Substitutions in a minibinder against the YjeF N-terminal domain of Nnr

The starting design was a 79-residue minibinder, modelled with its N-terminal loop and its first and third helices against the YjeF N-terminal domain of Nnr, the bifunctional NAD(P)H-hydrate repair enzyme of Corynebacterium glutamicum. Every structure and outcome here came from computation, with nothing measured.

The binder began as: PPVLKNFDQLGDWSEPAGRARWVAYFKREAEPVFGIDADDPALERAINRALDRAIREGIDKPYQPSAKAMRWVIADLRR

The target was: IRRAENTLFELQADPDELMISAASAVADVALAMVDGPAPAVSSEESILLLVGPGGNGGDALYAGAFLAEEGHHVDALLLGNGKVHQSALAYYESLGGQIISDFPPHYLYRLVIDGLFGIGGRGGLTPELASLVESFSASGIPILAIDVPSGVHADSGELPPGVMVTVEGFDNDAPMARQKIPAHIDADVTITFGGLRRAHAVSPACGEVLCADINIAGGGGK

Computed backbone of the complex, before any changes:
Amino acid sequence: IRRAENTLFELQADPDELMISAASAVADVALAMVDGPAPAVSSEESILLLVGPGGNGGDALYAGAFLAEEGHHVDALLLGNGKVHQSALAYYESLGGQIISDFPPHYLYRLVIDGLFGIGGRGGLTPELASLVESFSASGIPILAIDVPSGVHADSGELPPGVMVTVEGFDNDAPMARQKIPAHIDADVTITFGGLRRAHAVSPACGEVLCADINIAGGGGK
Amino acid sequence: PPVLKNFDQLGDWSEPAGRARWVAYFKREAEPVFGIDADDPALERAINRALDRAIREGIDKPYQPSAKAMRWVIADLRR
Repeated sequence: IRRAENTLFELQADPDELMISAASAVADVALAMVDGPAPAVSSEESILLLVGPGGNGGDALYAGAFLAEEGHHVDALLLGNGKVHQSALAYYESLGGQIISDFPPHYLYRLVIDGLFGIGGRGGLTPELASLVESFSASGIPILAIDVPSGVHADSGELPPGVMVTVEGFDNDAPMARQKIPAHIDADVTITFGGLRRAHAVSPACGEVLCADINIAGGGGK
Repeated sequence: PPVLKNFDQLGDWSEPAGRARWVAYFKREAEPVFGIDADDPALERAINRALDRAIREGIDKPYQPSAKAMRWVIADLRR
């Protein structure tokens, strides 16, 4: 067992090779989704990465690096509670990717890339994050999901219960309201790798589903 | 902090009162986010051009106007 594990490890050329290949496909889809001229007229027409702690966050960061190299302005919101794919983050920053700490206004972005949850699913979005996502969805800003839209159960397509959030008024005297909003992401496009899950077939939240398996066949064999 | 806004409070931008509230909103956003002087007459002209465009394109849902119109204002001012 130990010897077989060592042999597989020794045959791996780069631990990020599969992630970089997947991220290249994510970037290609993102470029297609931002239809129109490059953002030469405004840096405020940025691409937002929602970066979780796991592999989808790494995919998003590598994809964001490729998009930054193509001249796009990219912001990353790190939502992994201090965990992040370190190699992907380093590469992303080296190509001019930006890290933001506050939830941004929706109108700064022309595309959102969902790298929050993997296929394993971690339940629904927090109320604060659901509010941010709803501001994009309600505004018609396209969302690209990696693997499966965050909050959608990959094996069943089931959705979490909605969450109650506060909606702010525009004047100090305006009454605050409460609304129930989705605790999942509704994506316009979902890109997945290695095969489709039940959620891809049954959940409208996935939008258009693309399966890119060319870059998954890396040399991880004996 | 919550990011959702009750844009219904601004009203219909094709009506004079609603339009005035939307203009005030865009002016309020422009200075802290883009560094544009809220009192610059060029800003108000760009806002009104963007809102006129939104009406021509049939964009009547509150959240859609807030994103597209703001992008058009930014593009107009940066030409």

The binder's loop ran along target E168 and F170. Helix 1 met target Y107 and L108, while helix 3 stretched from target S135 and S139 across to E44. This was our initial lead.

The first design combined L4->H, V33->M, F34->Y and I74->S, and was predicted to be neutral for binding. The binder sat differently, however: H4 hydrogen-bonded to the backbone of target V209 instead of E168, and positions 33 and 34 left target Y107 for L159, P182 and H184. That said little about the original site, and the lead stayed.

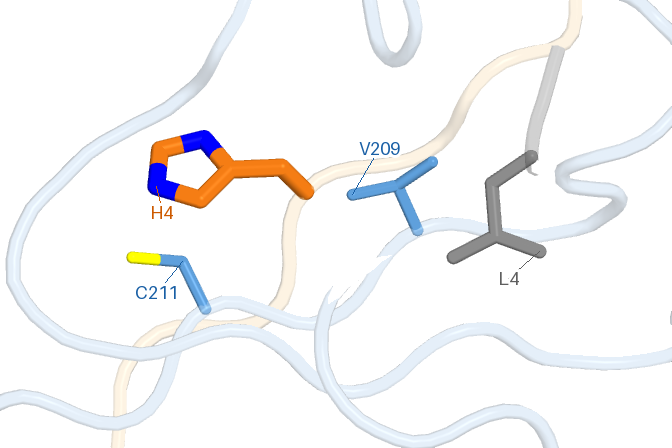
L4->H near target V209 and C211, with the old binder overlaid on the new pose, the old side chain gray, the new one orange and target residues blue. These views use one predicted model apiece and draw its polar contacts as dashes; some don't hold up in repeat predictions, and the text doesn't count them.

With E29->L, F34->L and I74->H present, the predicted hold loosened greatly, and no reliable pose emerged. Binder E29 had hydrogen-bonded to target Y107, and F34 had rested against it. Leucine offers neither a polar group nor a ring, which may have mattered.

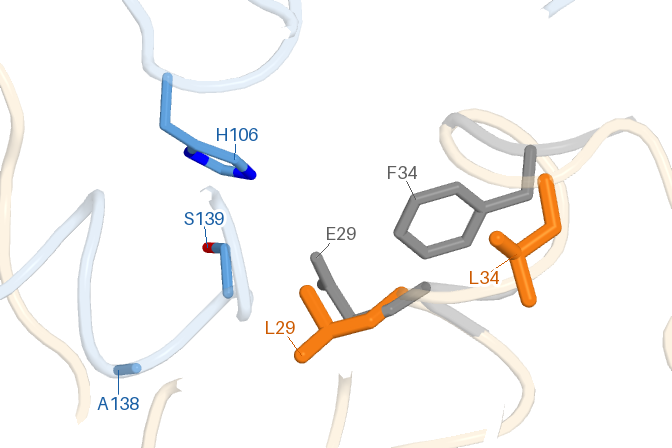
E29->L and F34->L with target H106, A138 and S139, the old binder overlaid on the new pose.

Upon R78->H, the modelled complex formed about as readily. A salt bridge to target E44 became a hydrogen bond, suggesting that a polar partner sufficed there. The current lead kept arginine.

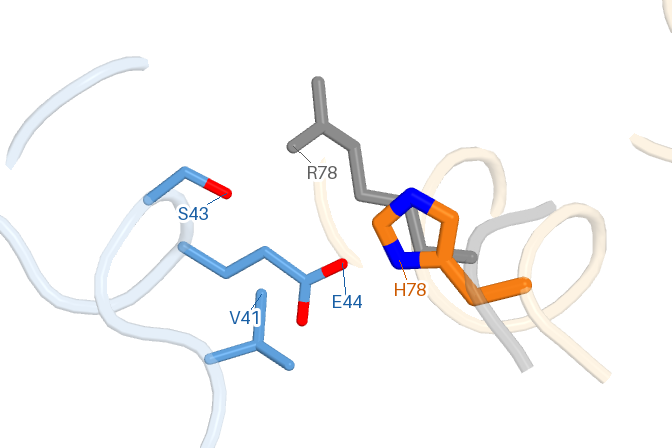
R78->H beside target V41, S43 and E44.

Swapping in K5->Y, Q9->L, S66->Y and I74->N left a far weaker predicted binder, with no dependable placement. Binder Q9 had hydrogen-bonded to the backbone of target F170, and binder S66 to target H106. Leucine's side chain cannot make such a bond and tyrosine may have been too bulky, but neither was tested alone.

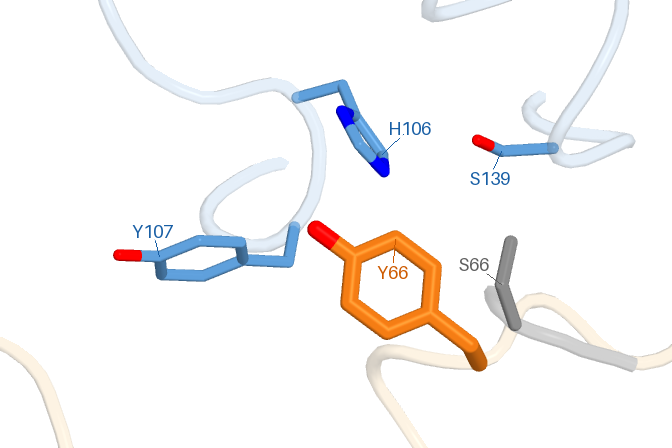
S66->Y beside target H106, Y107 and S139.

K5->P was computed to be highly favorable for binding, and gave us a new lead. Proline gave up the salt bridge to target E168 but stayed against F170, while binder V3 and L4 gained contacts with target V167 and I181, respectively. Proline restricts the backbone, so it plausibly held the loop in a suitable shape.

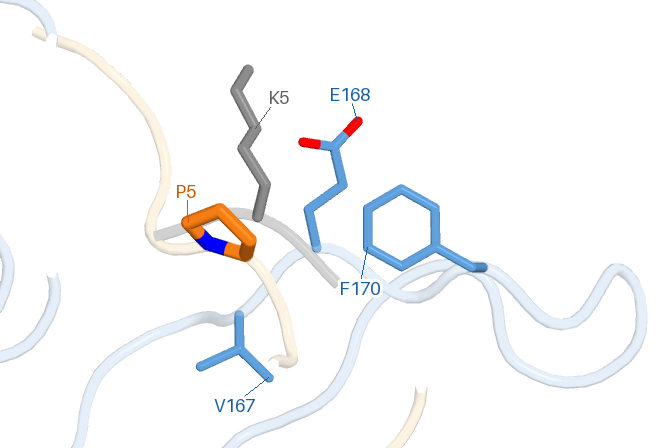
K5->P beside target V167, E168 and F170.

With A67->H added, the expected grip loosened sharply, and the pose became uncertain. Alanine had nestled among target Y107, S139 and I141, its backbone bonded to that of S139. In this close arrangement, a ring probably lacked room.

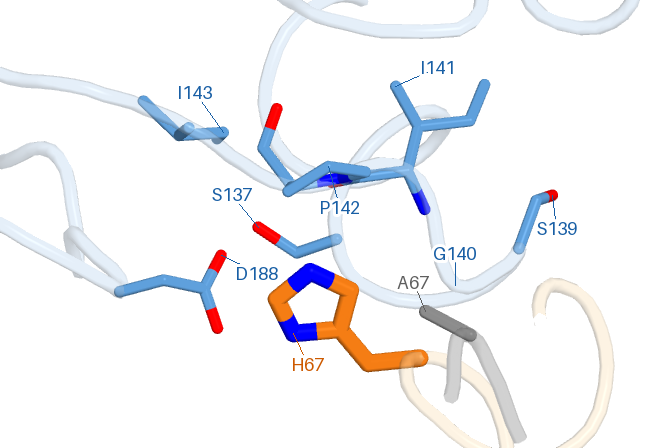
A67->H near target S139, G140 and I141, the old binder overlaid on the new pose.

Upon P32->R, Y63->F, A67->H and V73->A, the complex was predicted to form far less readily. Again the binder could not be placed with confidence. Its P32 and V73 had made no lasting target contact, so histidine was the natural suspect, given its effect alone.

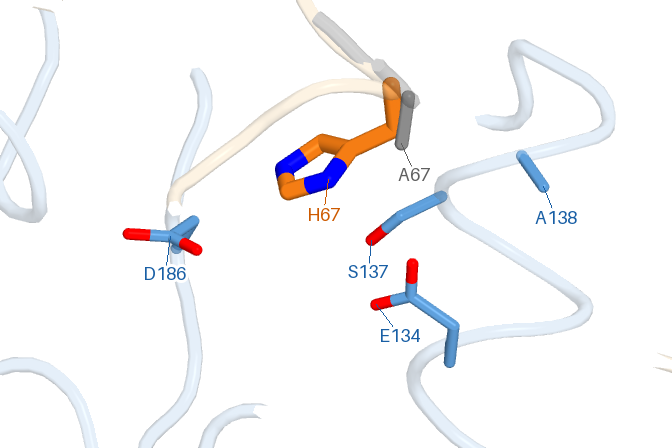
A67->H with target E134, S137, A138 and D186, the old binder overlaid on the new pose.

Introducing Y63->F, Q64->E and P65->L made a stronger predicted binder, and all three were carried forward. Binder Y63 had touched target G140; F63 lay against target S135, A138 and S139, with a backbone hydrogen bond to S139. Losing the hydroxyl may have suited these small helical residues. Binder E64 only grazed the target and L65 made no steady contact, though either could have contributed indirectly.

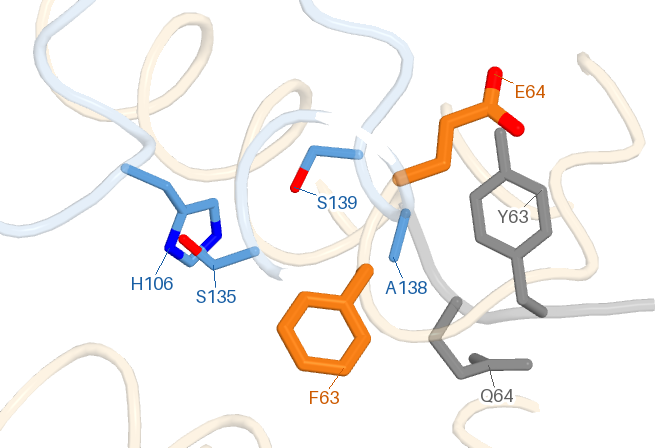
Y63->F and Q64->E near target H106, S135, A138 and S139, the old binder overlaid on the new pose.

Together, N6->D, F7->Y and Y25->F were strongly unfavorable for predicted binding. All three positions kept their partners, so their contacts did not explain the drop. Elsewhere, binder Q9 and R28 lost interactions with target F170, hinting at a disturbance around that ring.

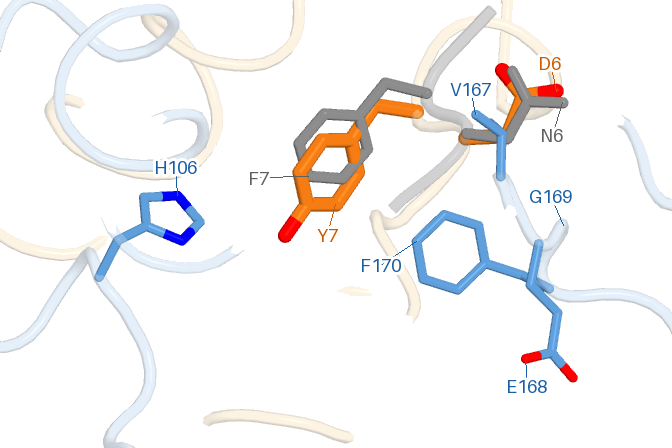
N6->D and F7->Y beside target H106, V167, E168 and F170.

With P1->G, P32->R, A67->H and V73->A in place, the modelled hold tightened, and this became the current lead. Binder A67 had by now been touching only target Y107; histidine kept that contact, reached I141 and hydrogen-bonded to the backbone of target Y109. The other three made little or no contact. Perhaps the changes at binder positions 63 to 65 had made room for histidine, although its share of the gain was not isolated.

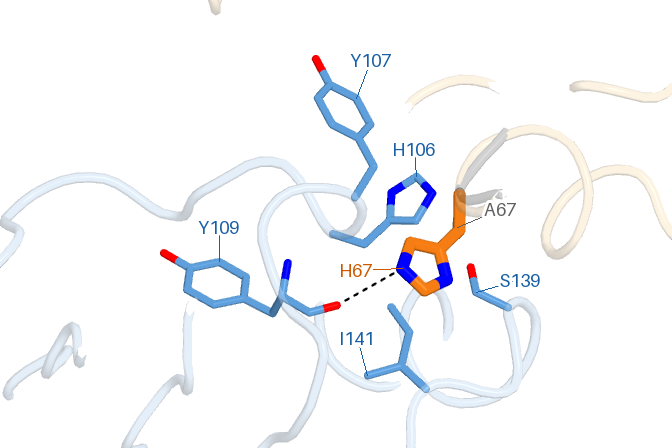
A67->H among target Y107, Y109, S139 and I141.

After V3->A, A42->R and H67->A, the computed complex formed about as readily, and the lead stood. Binder A3 kept target T166 but lost E168, and binder R42 made no steady contact. Alanine at 67 retained only target Y107, suggesting that histidine's extra contacts were dispensable.

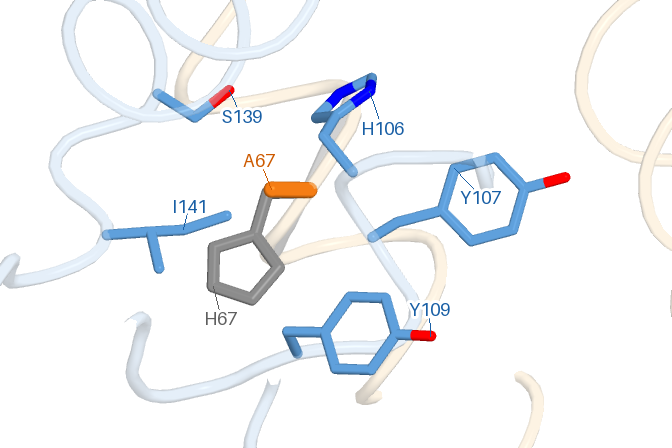
H67->A among target Y107, Y109, S139 and I141.

Swapping in Y25->K, F63->L and S66->T left a much weaker binder in the prediction. Position 25 traded packing against target F170 for a salt bridge with E168, and binder F7 lost both target H106 and F170. Binder L63 kept the earlier partners, while T66 touched target H106 without serine's hydrogen bond. The new charge pair apparently could not offset the disrupted aromatic cluster.

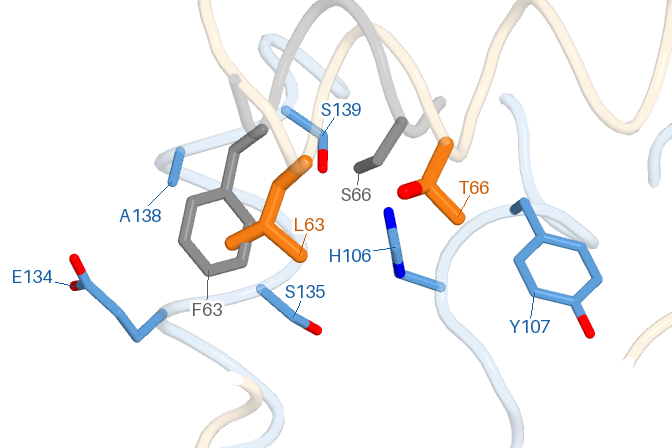
F63->L and S66->T near target H106, Y107, S135, A138 and S139.

The set N6->D, R32->L, E64->Q and K68->L was predicted to be neutral, and was not kept. Binder D6 preserved the backbone bond to target E168, and the other positions were peripheral. Aspartate alone therefore seemed unlikely to explain the earlier drop with F7->Y and Y25->F.

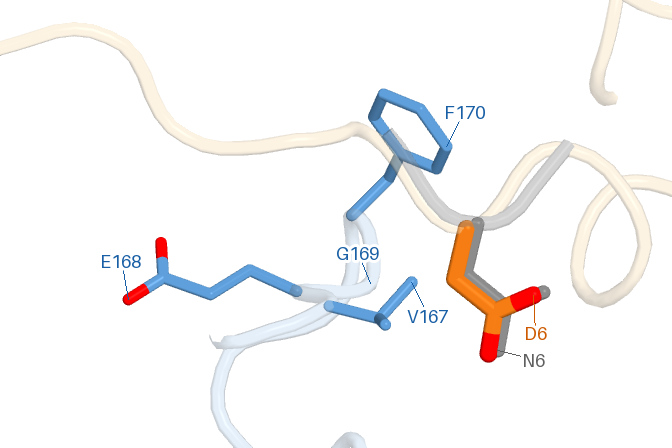
N6->D beside target V167, E168, G169 and F170.

With F63->N, the expected grip held about steady, leaving the lead unchanged. Asparagine lost packing against target S135 and S139 but kept A138 and the backbone hydrogen bond to S139. Binder P2 gained a backbone bond to target T166, which may have compensated.

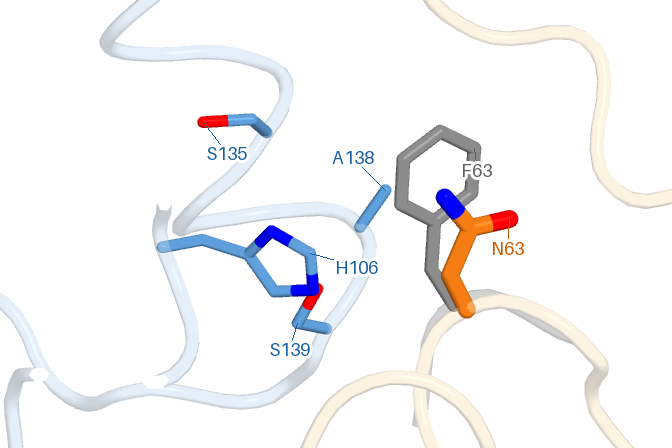
F63->N beside target H106, S135, A138 and S139.

The best design overall carried P1->G, K5->P, P32->R, Y63->F, Q64->E, P65->L, A67->H and V73->A. It was predicted to bind far better than the start, with a confidently modelled interface.

Its sequence was: GPVLPNFDQLGDWSEPAGRARWVAYFKREAERVFGIDADDPALERAINRALDRAIREGIDKPFELSHKAMRWAIADLRR

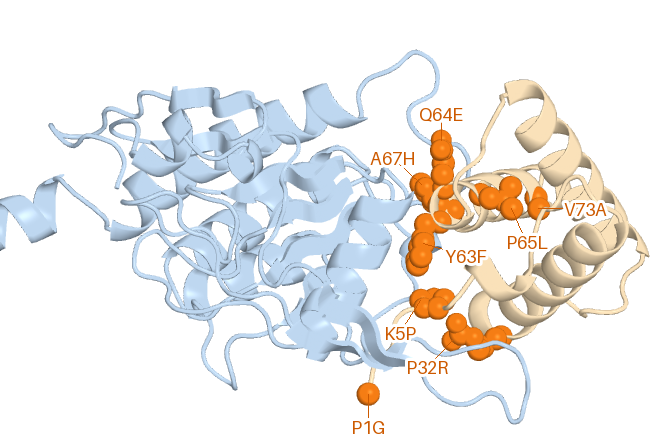
The final complex, with the target pale blue, the binder pale orange and side chains that differ from the start as orange spheres.

The predictions favored a binder loop whose backbone paired with target T166 and E168, with proline at position 5 as the clearest single gain. They favored surrounding target F170 with binder P5, F7, L10 and Y25, and covering target Y107 with nonpolar V33, F34 and M70 and a hydrogen-bonding E29 from the binder. On helix 3, the favored design had a small hydrogen-bonding serine at 66 and phenylalanine at 63, though asparagine served about as well at 63, as did histidine for arginine at 78.

The predictions argued against combinations that stripped contacts from target F170 or Y107, or that enlarged binder position 66. Histidine at binder position 67 depended on its surroundings, and was tolerated only after positions 63 to 65 had changed.